Nanobody design against the lasso peptide biosynthesis PqqD family chaperone from Exiguobacterium

The target is the lasso peptide biosynthesis PqqD family chaperone from Exiguobacterium, and the binder is a nanobody. Residues are numbered sequentially along each chain as shown.

Target sequence: MMETLKANRKFLRKEDILASEMDGELVMMSVTQGKYFSIGQSGVAIWGLLDQERTITELVHLLQERYEVDEETCRTEVTRFIELLVQKELVEVK

Starting nanobody sequence: QVQLQESGGGLVAAGGSLRLSCAASGNTSRIYTMGWYRQAPGKERELVASITTGGTTLYADSVKGRFTISRDNAKNTVYLAMASLKPEDTAVYYCAAWLYPRRPFYLADLSAPDYWGQGTQVTVSS

Structure prediction before any mutation:
Amino acid sequence: MMETLKANRKFLRKEDILASEMDGELVMMSVTQGKYFSIGQSGVAIWGLLDQERTITELVHLLQERYEVDEETCRTEVTRFIELLVQKELVEVK
Amino acid sequence: QVQLQESGGGLVAAGGSLRLSCAASGNTSRIYTMGWYRQAPGKERELVASITTGGTTLYADSVKGRFTISRDNAKNTVYLAMASLKPEDTAVYYCAAWLYPRRPFYLADLSAPDYWGQGTQVTVSS
């Protein structure tokens, strides 16, 4: 079965991000950028899973083990979120 | 639409204290995070502190231990208690607000608020 190159791309949170979790929210500082970000409760699990290299498909699969969500919706929203994290230089593409 | 109105700025001697307030009005039900930025003459605007509806706070390193952010959700008002003020705290202080996105996973870029106040001057004399 053939996969697209994007389906095989791996993502990893950057090590220069200082983060603190409180009440299910995450507050972050990018040391390199000197900028602050926060991730809402629903996205904290994705940030946690990116402590190691993972593909979009792996992230979707792991989230479906914990939540009742169809794969297409989950993949769409996870992809959008990962792209945003990469755009903001919080996550790197491997 | 949200409007932000700051108050409490002024002139204070080094070592002194001030308390800033910012009241939000308009369609405030979607406000998730409120906070304060400041801009000193000739410098870039920088985040000072933020607080979420749930009370989660963040402080810039330069103000930790001296400034305290708090929030009255019923009044849609955020406060910045500034103590042990230094001349380098002199700046225009801006209130800022961030809205909930209508998406399940969201990131707030705290450098890009949805709303800004007009600013209030704080001047700390040496």

All structures, contacts and binding effects described here come from computer prediction; none has been measured in a laboratory.

1. The starting design is the first template, and the replacement is A108I, in CDR3. Ala108 pairs backbone to backbone with the target's Ser38. The mutant comes out ahead in the prediction and becomes the template. Ile108 keeps the same backbone hydrogen bond, and no new contact appears to explain the gain. The larger, more hydrophobic side chain may simply suit this spot better than a methyl group.

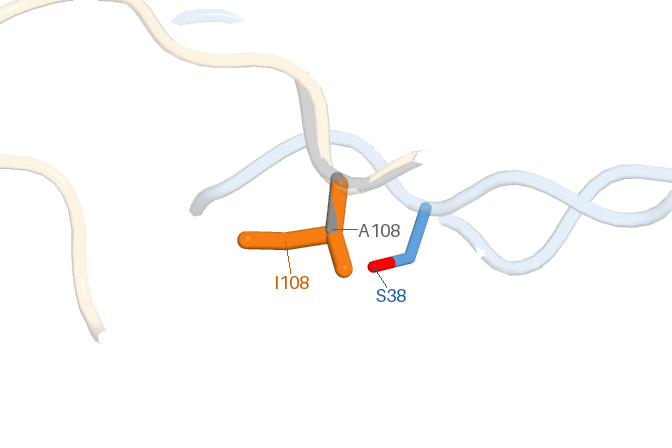
Close-up of A108I, with the old side chain in gray, the new one in orange and the target's Ser38 in blue. These views use one predicted model apiece and draw its polar contacts as dashes; a bond that most other predictions lack is treated as absent in the text.

2. Two CDR3 residues change together: R103Y and I108S. In the template, Arg103 forms a salt bridge with the target's Glu77 and lies along Arg80, a like charge, while Ile108 holds the backbone pairing with Ser38. The mutant scores far below the template in the prediction, and the template stays. The modelled complex no longer has a dependable arrangement, so no new contacts can be read. Tyrosine cannot supply the positive charge that Glu77 was paired with, which may contribute, but the pair does not show which replacement matters more.

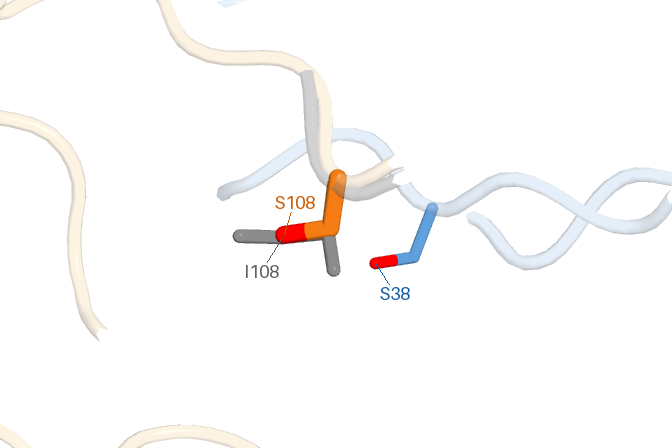
Close-up of I108S beside the target's Ser38.

3. The replacements are F105L and S111D, both in CDR3. Phe105 fills a patch made by the target's Ser42, Ile46, Glu77, Val78 and Phe81; Ser111 rests on Lys35. Predicted affinity is much lower, and the template is kept. Yet Leu105 touches the same five residues and Asp111 still meets Lys35. The only listed loss is the backbone pairing between the binder's Tyr106 and the target's Gly40. Leucine's lack of an aromatic ring may count against it, but the contacts do not account for so large a drop.

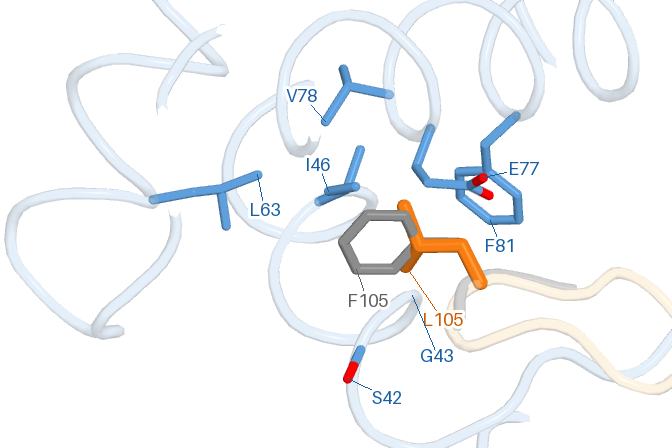
Close-up of F105L among the target's Ser42, Gly43, Ile46, Leu63, Glu77, Val78 and Phe81.

4. This mutant carries L107S and D109Y. Leu107 sits in a largely hydrophobic pocket of the target formed by Phe37, Ile39, Leu84, Leu85, Lys88 and Leu90. Asp109 lies against Phe37 and forms a salt bridge with Lys88. The prediction puts the mutant far behind, so the template does not change. Neither new residue has a reliable placement. A likely reading is that the pair gives up both a hydrophobic side chain and a negative charge, though their shares cannot be separated.

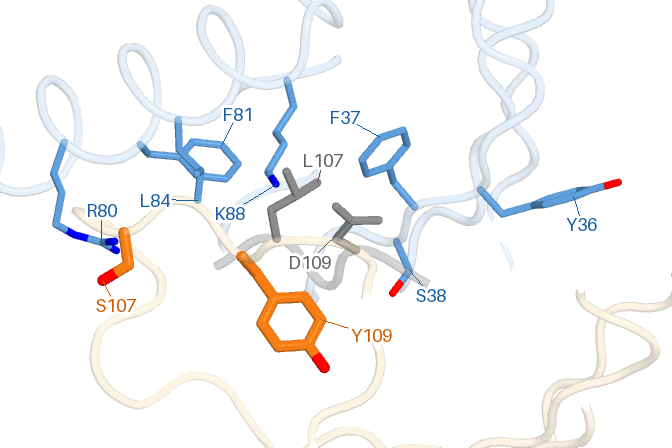
Close-up of L107S and D109Y, laid onto the template's pose, with the target's Tyr36, Phe37, Ser38, Arg80, Phe81, Leu84 and Lys88.

5. A single replacement, P104E, is made in CDR3. Pro104 gives a backbone hydrogen bond to the target's Ser42 and its side chain touches Glu77. The mutant comes out behind in the prediction, by a clear but not extreme margin, and the template remains. Glu104 keeps the backbone hydrogen bond but now leans on Ser42 instead of Glu77, and the binder's Tyr32 no longer packs against Glu25. Putting a negative charge near the negative Glu77 is probably unfavorable.

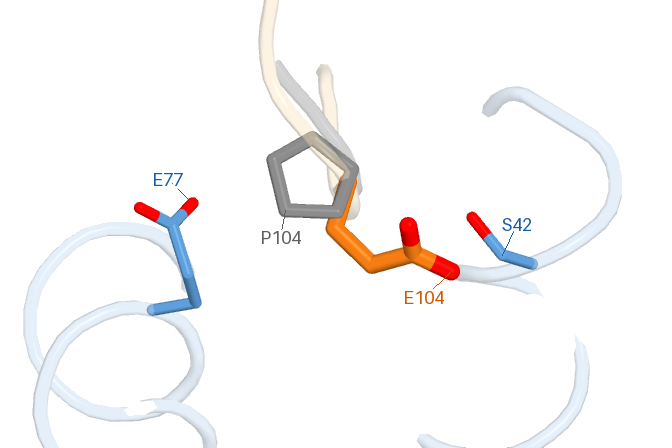
Close-up of P104E near the target's Ser42 and Glu77.

6. Here the replacement is S111A, near the end of CDR3, where Ser111 rests on the target's Lys35. Predicted affinity falls steeply, and the template stands. Ala111 leaves Lys35 and makes only slight contact with Tyr36, while the binder's Pro104 loses its backbone hydrogen bond to Ser42. Alanine lacks serine's polar hydroxyl, which may matter beside a charged lysine, but the modest change in contacts leaves the size of the fall unexplained.

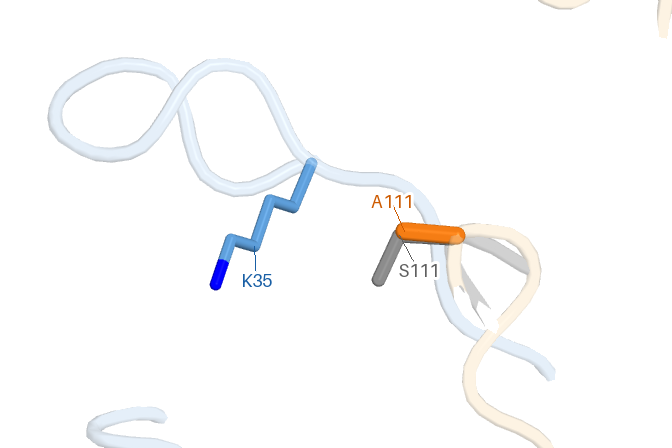
Close-up of S111A beside the target's Lys35.

7. L107Q is combined with S111E. As before, Leu107 occupies the pocket of Phe37, Ile39, Leu84, Leu85, Lys88 and Leu90, and Ser111 touches Lys35. The mutant scores far below the template, which is retained. The prediction gives no trustworthy position for either new side chain. Polar glutamine is likely a poor substitute for leucine among so many hydrophobic neighbors; whether Glu111 helps or harms cannot be told from this pair.

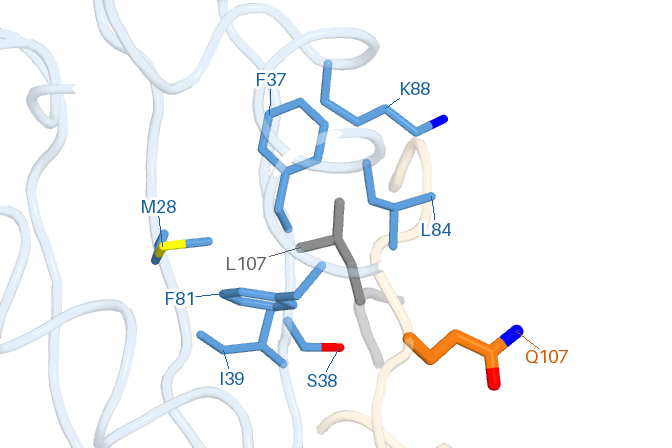
Close-up of L107Q with the target's Met28, Phe37, Ser38, Ile39, Phe81, Leu84 and Lys88.

8. Neighboring CDR3 residues are replaced: P104Y and F105N. Pro104 contributes the backbone hydrogen bond to Ser42 and touches Glu77; Phe105 covers Ser42, Ile46, Glu77, Val78 and Phe81. In the prediction the mutant lands far behind, and the template carries on. The binding arrangement becomes uncertain at both positions. Asparagine is smaller and polar, so it probably cannot replace phenylalanine against Ile46, Val78 and Phe81, but Tyr104 may share the blame.

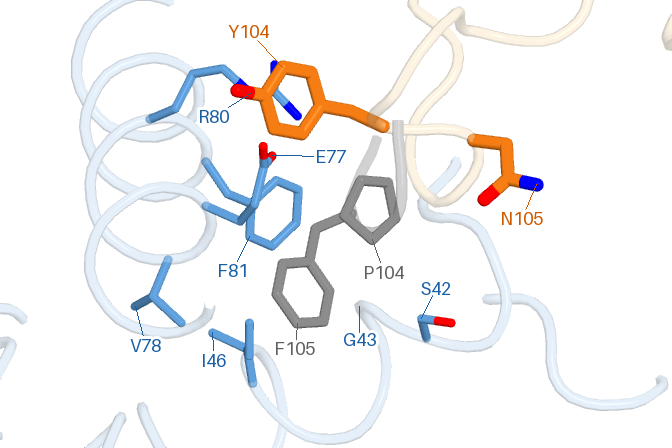
Close-up of P104Y and F105N, laid onto the template's pose, with the target's Ser42, Gly43, Ile46, Glu77, Val78, Arg80 and Phe81.

9. The replacements are Y106K and L110F. Tyr106 pairs backbone to backbone with the target's Gly40 and packs against it. Leu110 pairs the same way with Tyr36 and packs on Tyr36 and Phe37. Predicted affinity is lower, though not drastically, and the template is unchanged. Both backbone pairings survive. Lys106 loses its packing on Gly40, whereas Phe110 keeps its contacts and adds Ser38. Elsewhere in the binder, Phe105 gains Gly43 and Tyr32 stops packing on Glu25. Exchanging an aromatic ring for a charged chain at 106 is a plausible cost, but the effect of Phe110 is not isolated.

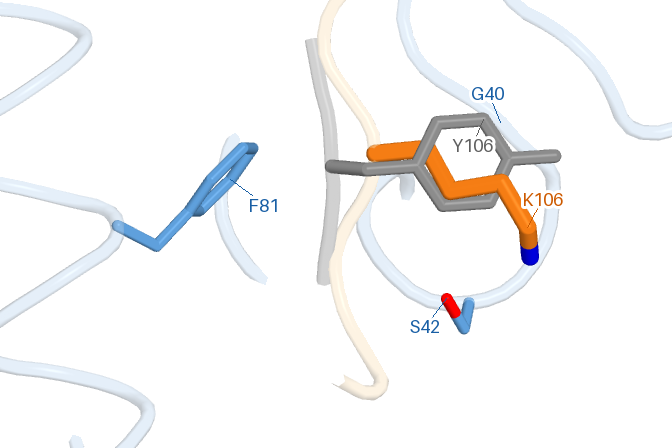
Close-up of Y106K with the target's Gly40, Ser42 and Phe81.

10. One replacement is in CDR2, T52S, and one in CDR3, P101E. In the template, Thr52 makes only marginal contact with the target's Glu25, and Pro101 has no steady contact. The mutant scores above the template in the prediction and takes its place. Ser52 now hydrogen-bonds to Glu25, and Glu101 forms a salt bridge with Arg80, while Pro104 loses its backbone hydrogen bond to Ser42. The new pairing of opposite charges at Arg80 is a reasonable source of the gain, but the two replacements are not tested apart.

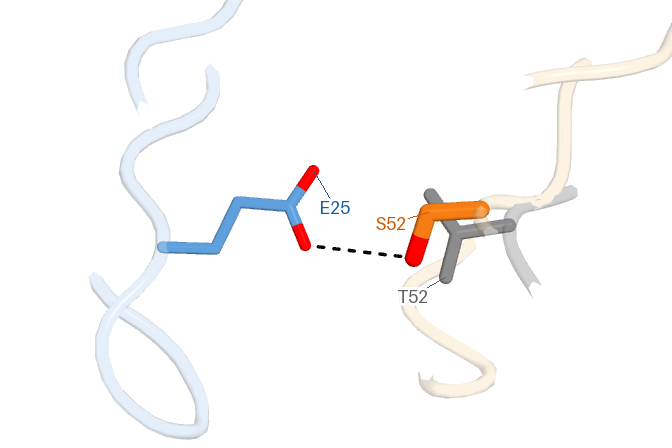
Close-up of T52S beside the target's Glu25.

11. On the new template, L107R and L110K are introduced. Leu107 packs on the target's Phe37, Ile39, Leu85, Lys88 and Leu90; Leu110 pairs through its backbone with Tyr36 and covers Tyr36 and Phe37. The prediction places this mutant far behind, and the template holds. No settled contacts remain at either position. Two positive charges replace two hydrophobic side chains, and Arg107 would come near the positive Lys88, so a mismatch of charge and polarity is likely.

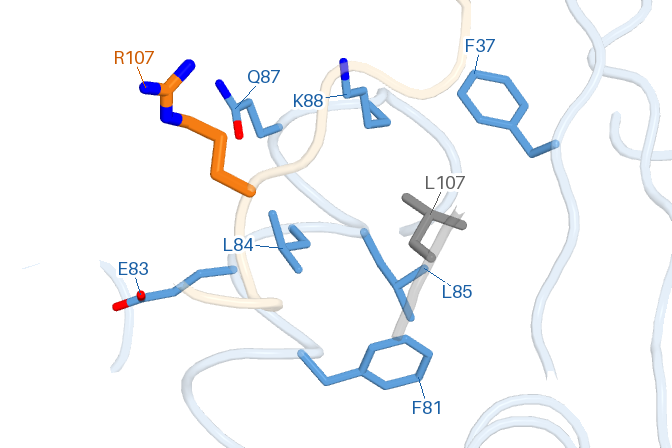
Close-up of L107R, laid onto the template's pose, with the target's Phe37, Phe81, Glu83, Leu84, Leu85, Gln87 and Lys88.

12. Y32F, in CDR1, is joined by L107I. Tyr32 both hydrogen-bonds to and packs on the target's Glu25, and Leu107 fills its pocket as in the previous template. The mutant comes out behind, with a plain drop in predicted affinity, and the template is kept. Phe32 still packs on Glu25 but has no hydroxyl for the hydrogen bond. Ile107 touches only Phe37 and Leu84. Either loss could explain the result, and the pair cannot decide between them.

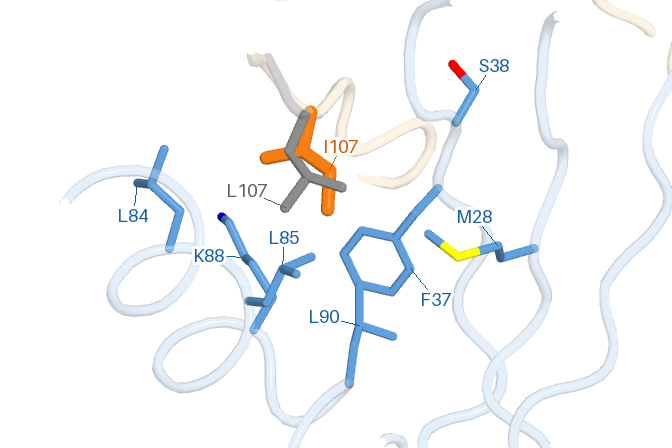
Close-up of L107I with the target's Met28, Phe37, Ser38, Leu84, Leu85, Lys88 and Leu90.

13. Position 106 changes alone, by Y106H. In the current template Tyr106 packs on the target's Gly40. The prediction ranks the mutant about level with the template, which therefore stays. His106 also packs on Gly40, and the binder's Pro104 regains its backbone hydrogen bond to Ser42. Histidine is likewise aromatic, which may be why it is tolerated here.

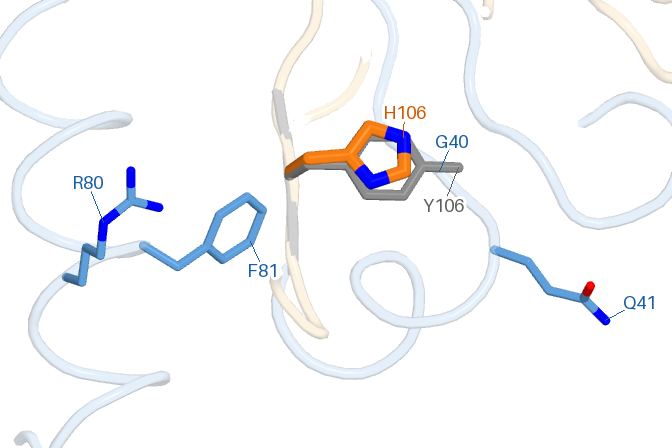
Close-up of Y106H with the target's Gly40, Gln41, Arg80 and Phe81.

14. The replacements are Y100P and Y106F, both in CDR3. Tyr100 has no steady contact with the target; Tyr106 packs on Gly40. Predicted affinity is higher, and this mutant becomes the template. Pro100 still has no steady contact, and Phe106 packs on Gly40 just as tyrosine did. Phenylalanine keeps the ring and drops only the hydroxyl, so the preserved packing makes sense, but the contacts do not explain the improvement or say which replacement brings it.

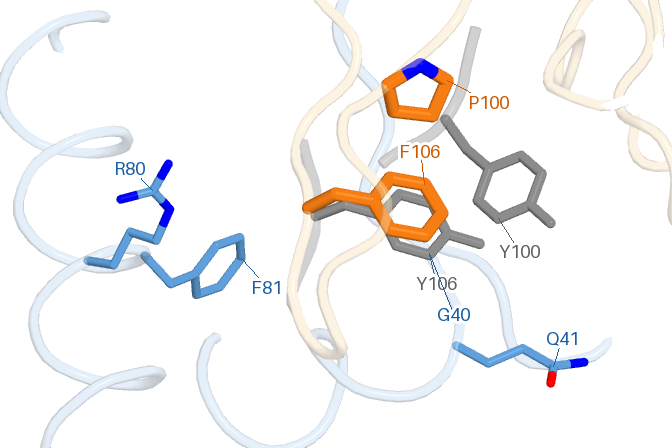
Close-up of Y100P and Y106F with the target's Gly40, Gln41, Arg80 and Phe81.

15. T56N, in CDR2, is paired with D109G, in CDR3. The side chain of Thr56 hydrogen-bonds to the backbone of the target's Met22 and also to Glu25, and packs on both. Asp109 lies on Phe37 and forms the salt bridge with Lys88. The mutant scores far below the template, which is not replaced. Neither position keeps a contact that can be trusted. Glycine has no side chain to offer Lys88 a negative charge, a likely part of the loss; the share due to Asn56 is unknown.

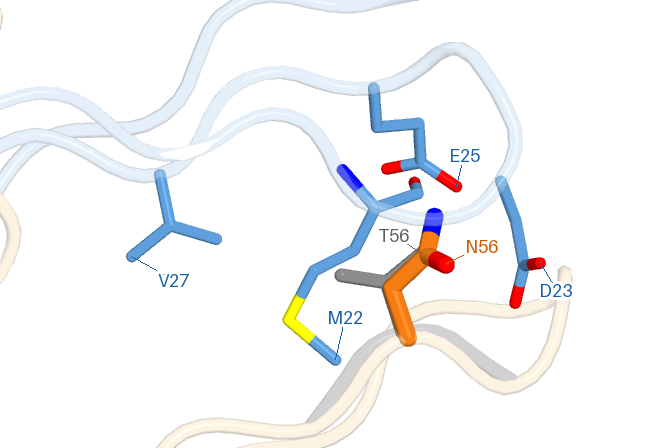
Close-up of T56N, laid onto the template's pose, with the target's Met22, Asp23, Glu25 and Val27.

16. The replacement is I108A, which restores the starting residue at this position in the present template. Ile108 holds the backbone pairing with the target's Ser38. The prediction puts the mutant far behind, and the template stays. The interface is no longer modelled with confidence. The smaller side chain probably offers too little hydrophobic bulk, in keeping with the first mutant, but the starting design did have a readable interface with Ala108, so the depth of this fall is not explained.

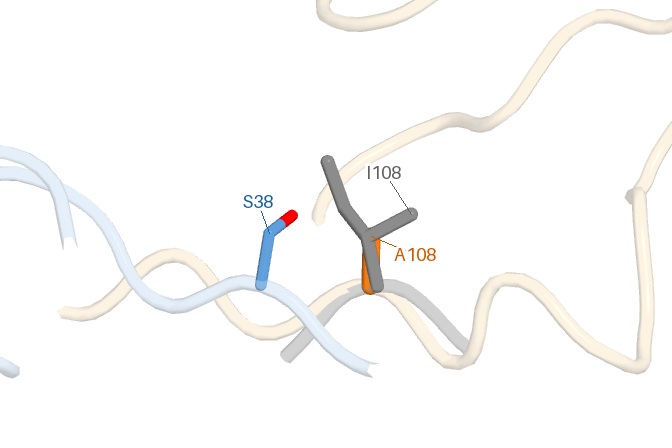
Close-up of I108A beside the target's Ser38.

The overall best design is the template from mutant 14. It carries T52S, Y100P, P101E, Y106F and A108I, and its predicted affinity is far higher than that of the starting design.

Final nanobody sequence: QVQLQESGGGLVAAGGSLRLSCAASGNTSRIYTMGWYRQAPGKERELVASISTGGTTLYADSVKGRFTISRDNAKNTVYLAMASLKPEDTAVYYCAAWLPERRPFFLIDLSAPDYWGQGTQVTVSS

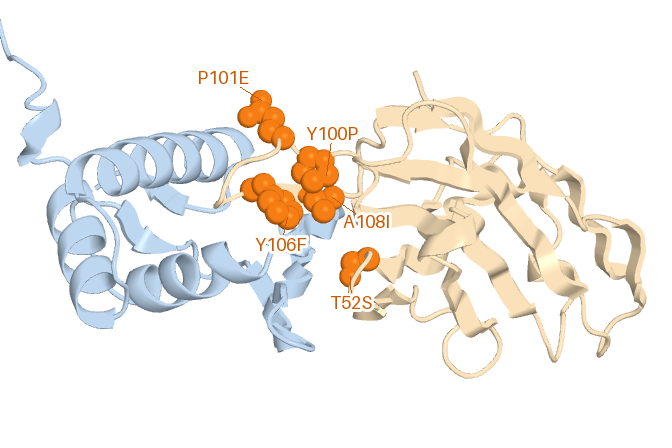
The whole final complex, with the target in pale blue, the binder in pale orange and the side chains that differ from the start as orange spheres.

What this target wants from a binder, as far as the predictions go, is a CDR3 that is hydrophobic at its center and charged at chosen points around it. Leu107 is the clearest anchor. It faces Phe37, Ile39, Leu84, Leu85, Lys88 and Leu90, and serine, glutamine, arginine and even isoleucine all fall behind there, though always alongside a second replacement. The predictions favor leucine and give no support to polar or positively charged side chains. Phe105 appears to play a similar part against Ile46, Val78 and Phe81; leucine and asparagine both fare much worse, again in pairs.

At 108, isoleucine is favored over alanine in both single comparisons, and serine fails in a pair. At 106, an aromatic residue suits Gly40: histidine matches tyrosine, phenylalanine belongs to a winning pair, and lysine to a losing one. Leu110 is best left alone, since phenylalanine and lysine both appear in losing pairs.

Charges should answer the target's own. Asp109 opposite Lys88 and Arg103 opposite Glu77 are worth keeping, and Glu101 opposite Arg80 comes with a gain, though none of these is isolated. Glutamate at 104, near Glu77, is disfavored on its own. Opposite charge is not a complete guide, however: Ser111 beside Lys35 does far better than alanine, and the acidic replacements there appear only in losing pairs.

Around Glu25, the predictions favor small or aromatic residues that carry a hydroxyl: Tyr32, Ser52 and Thr56. Leu47 and Leu58, which pack on Tyr36, with Leu58 also reaching Val27, are never varied, so their importance remains an open question.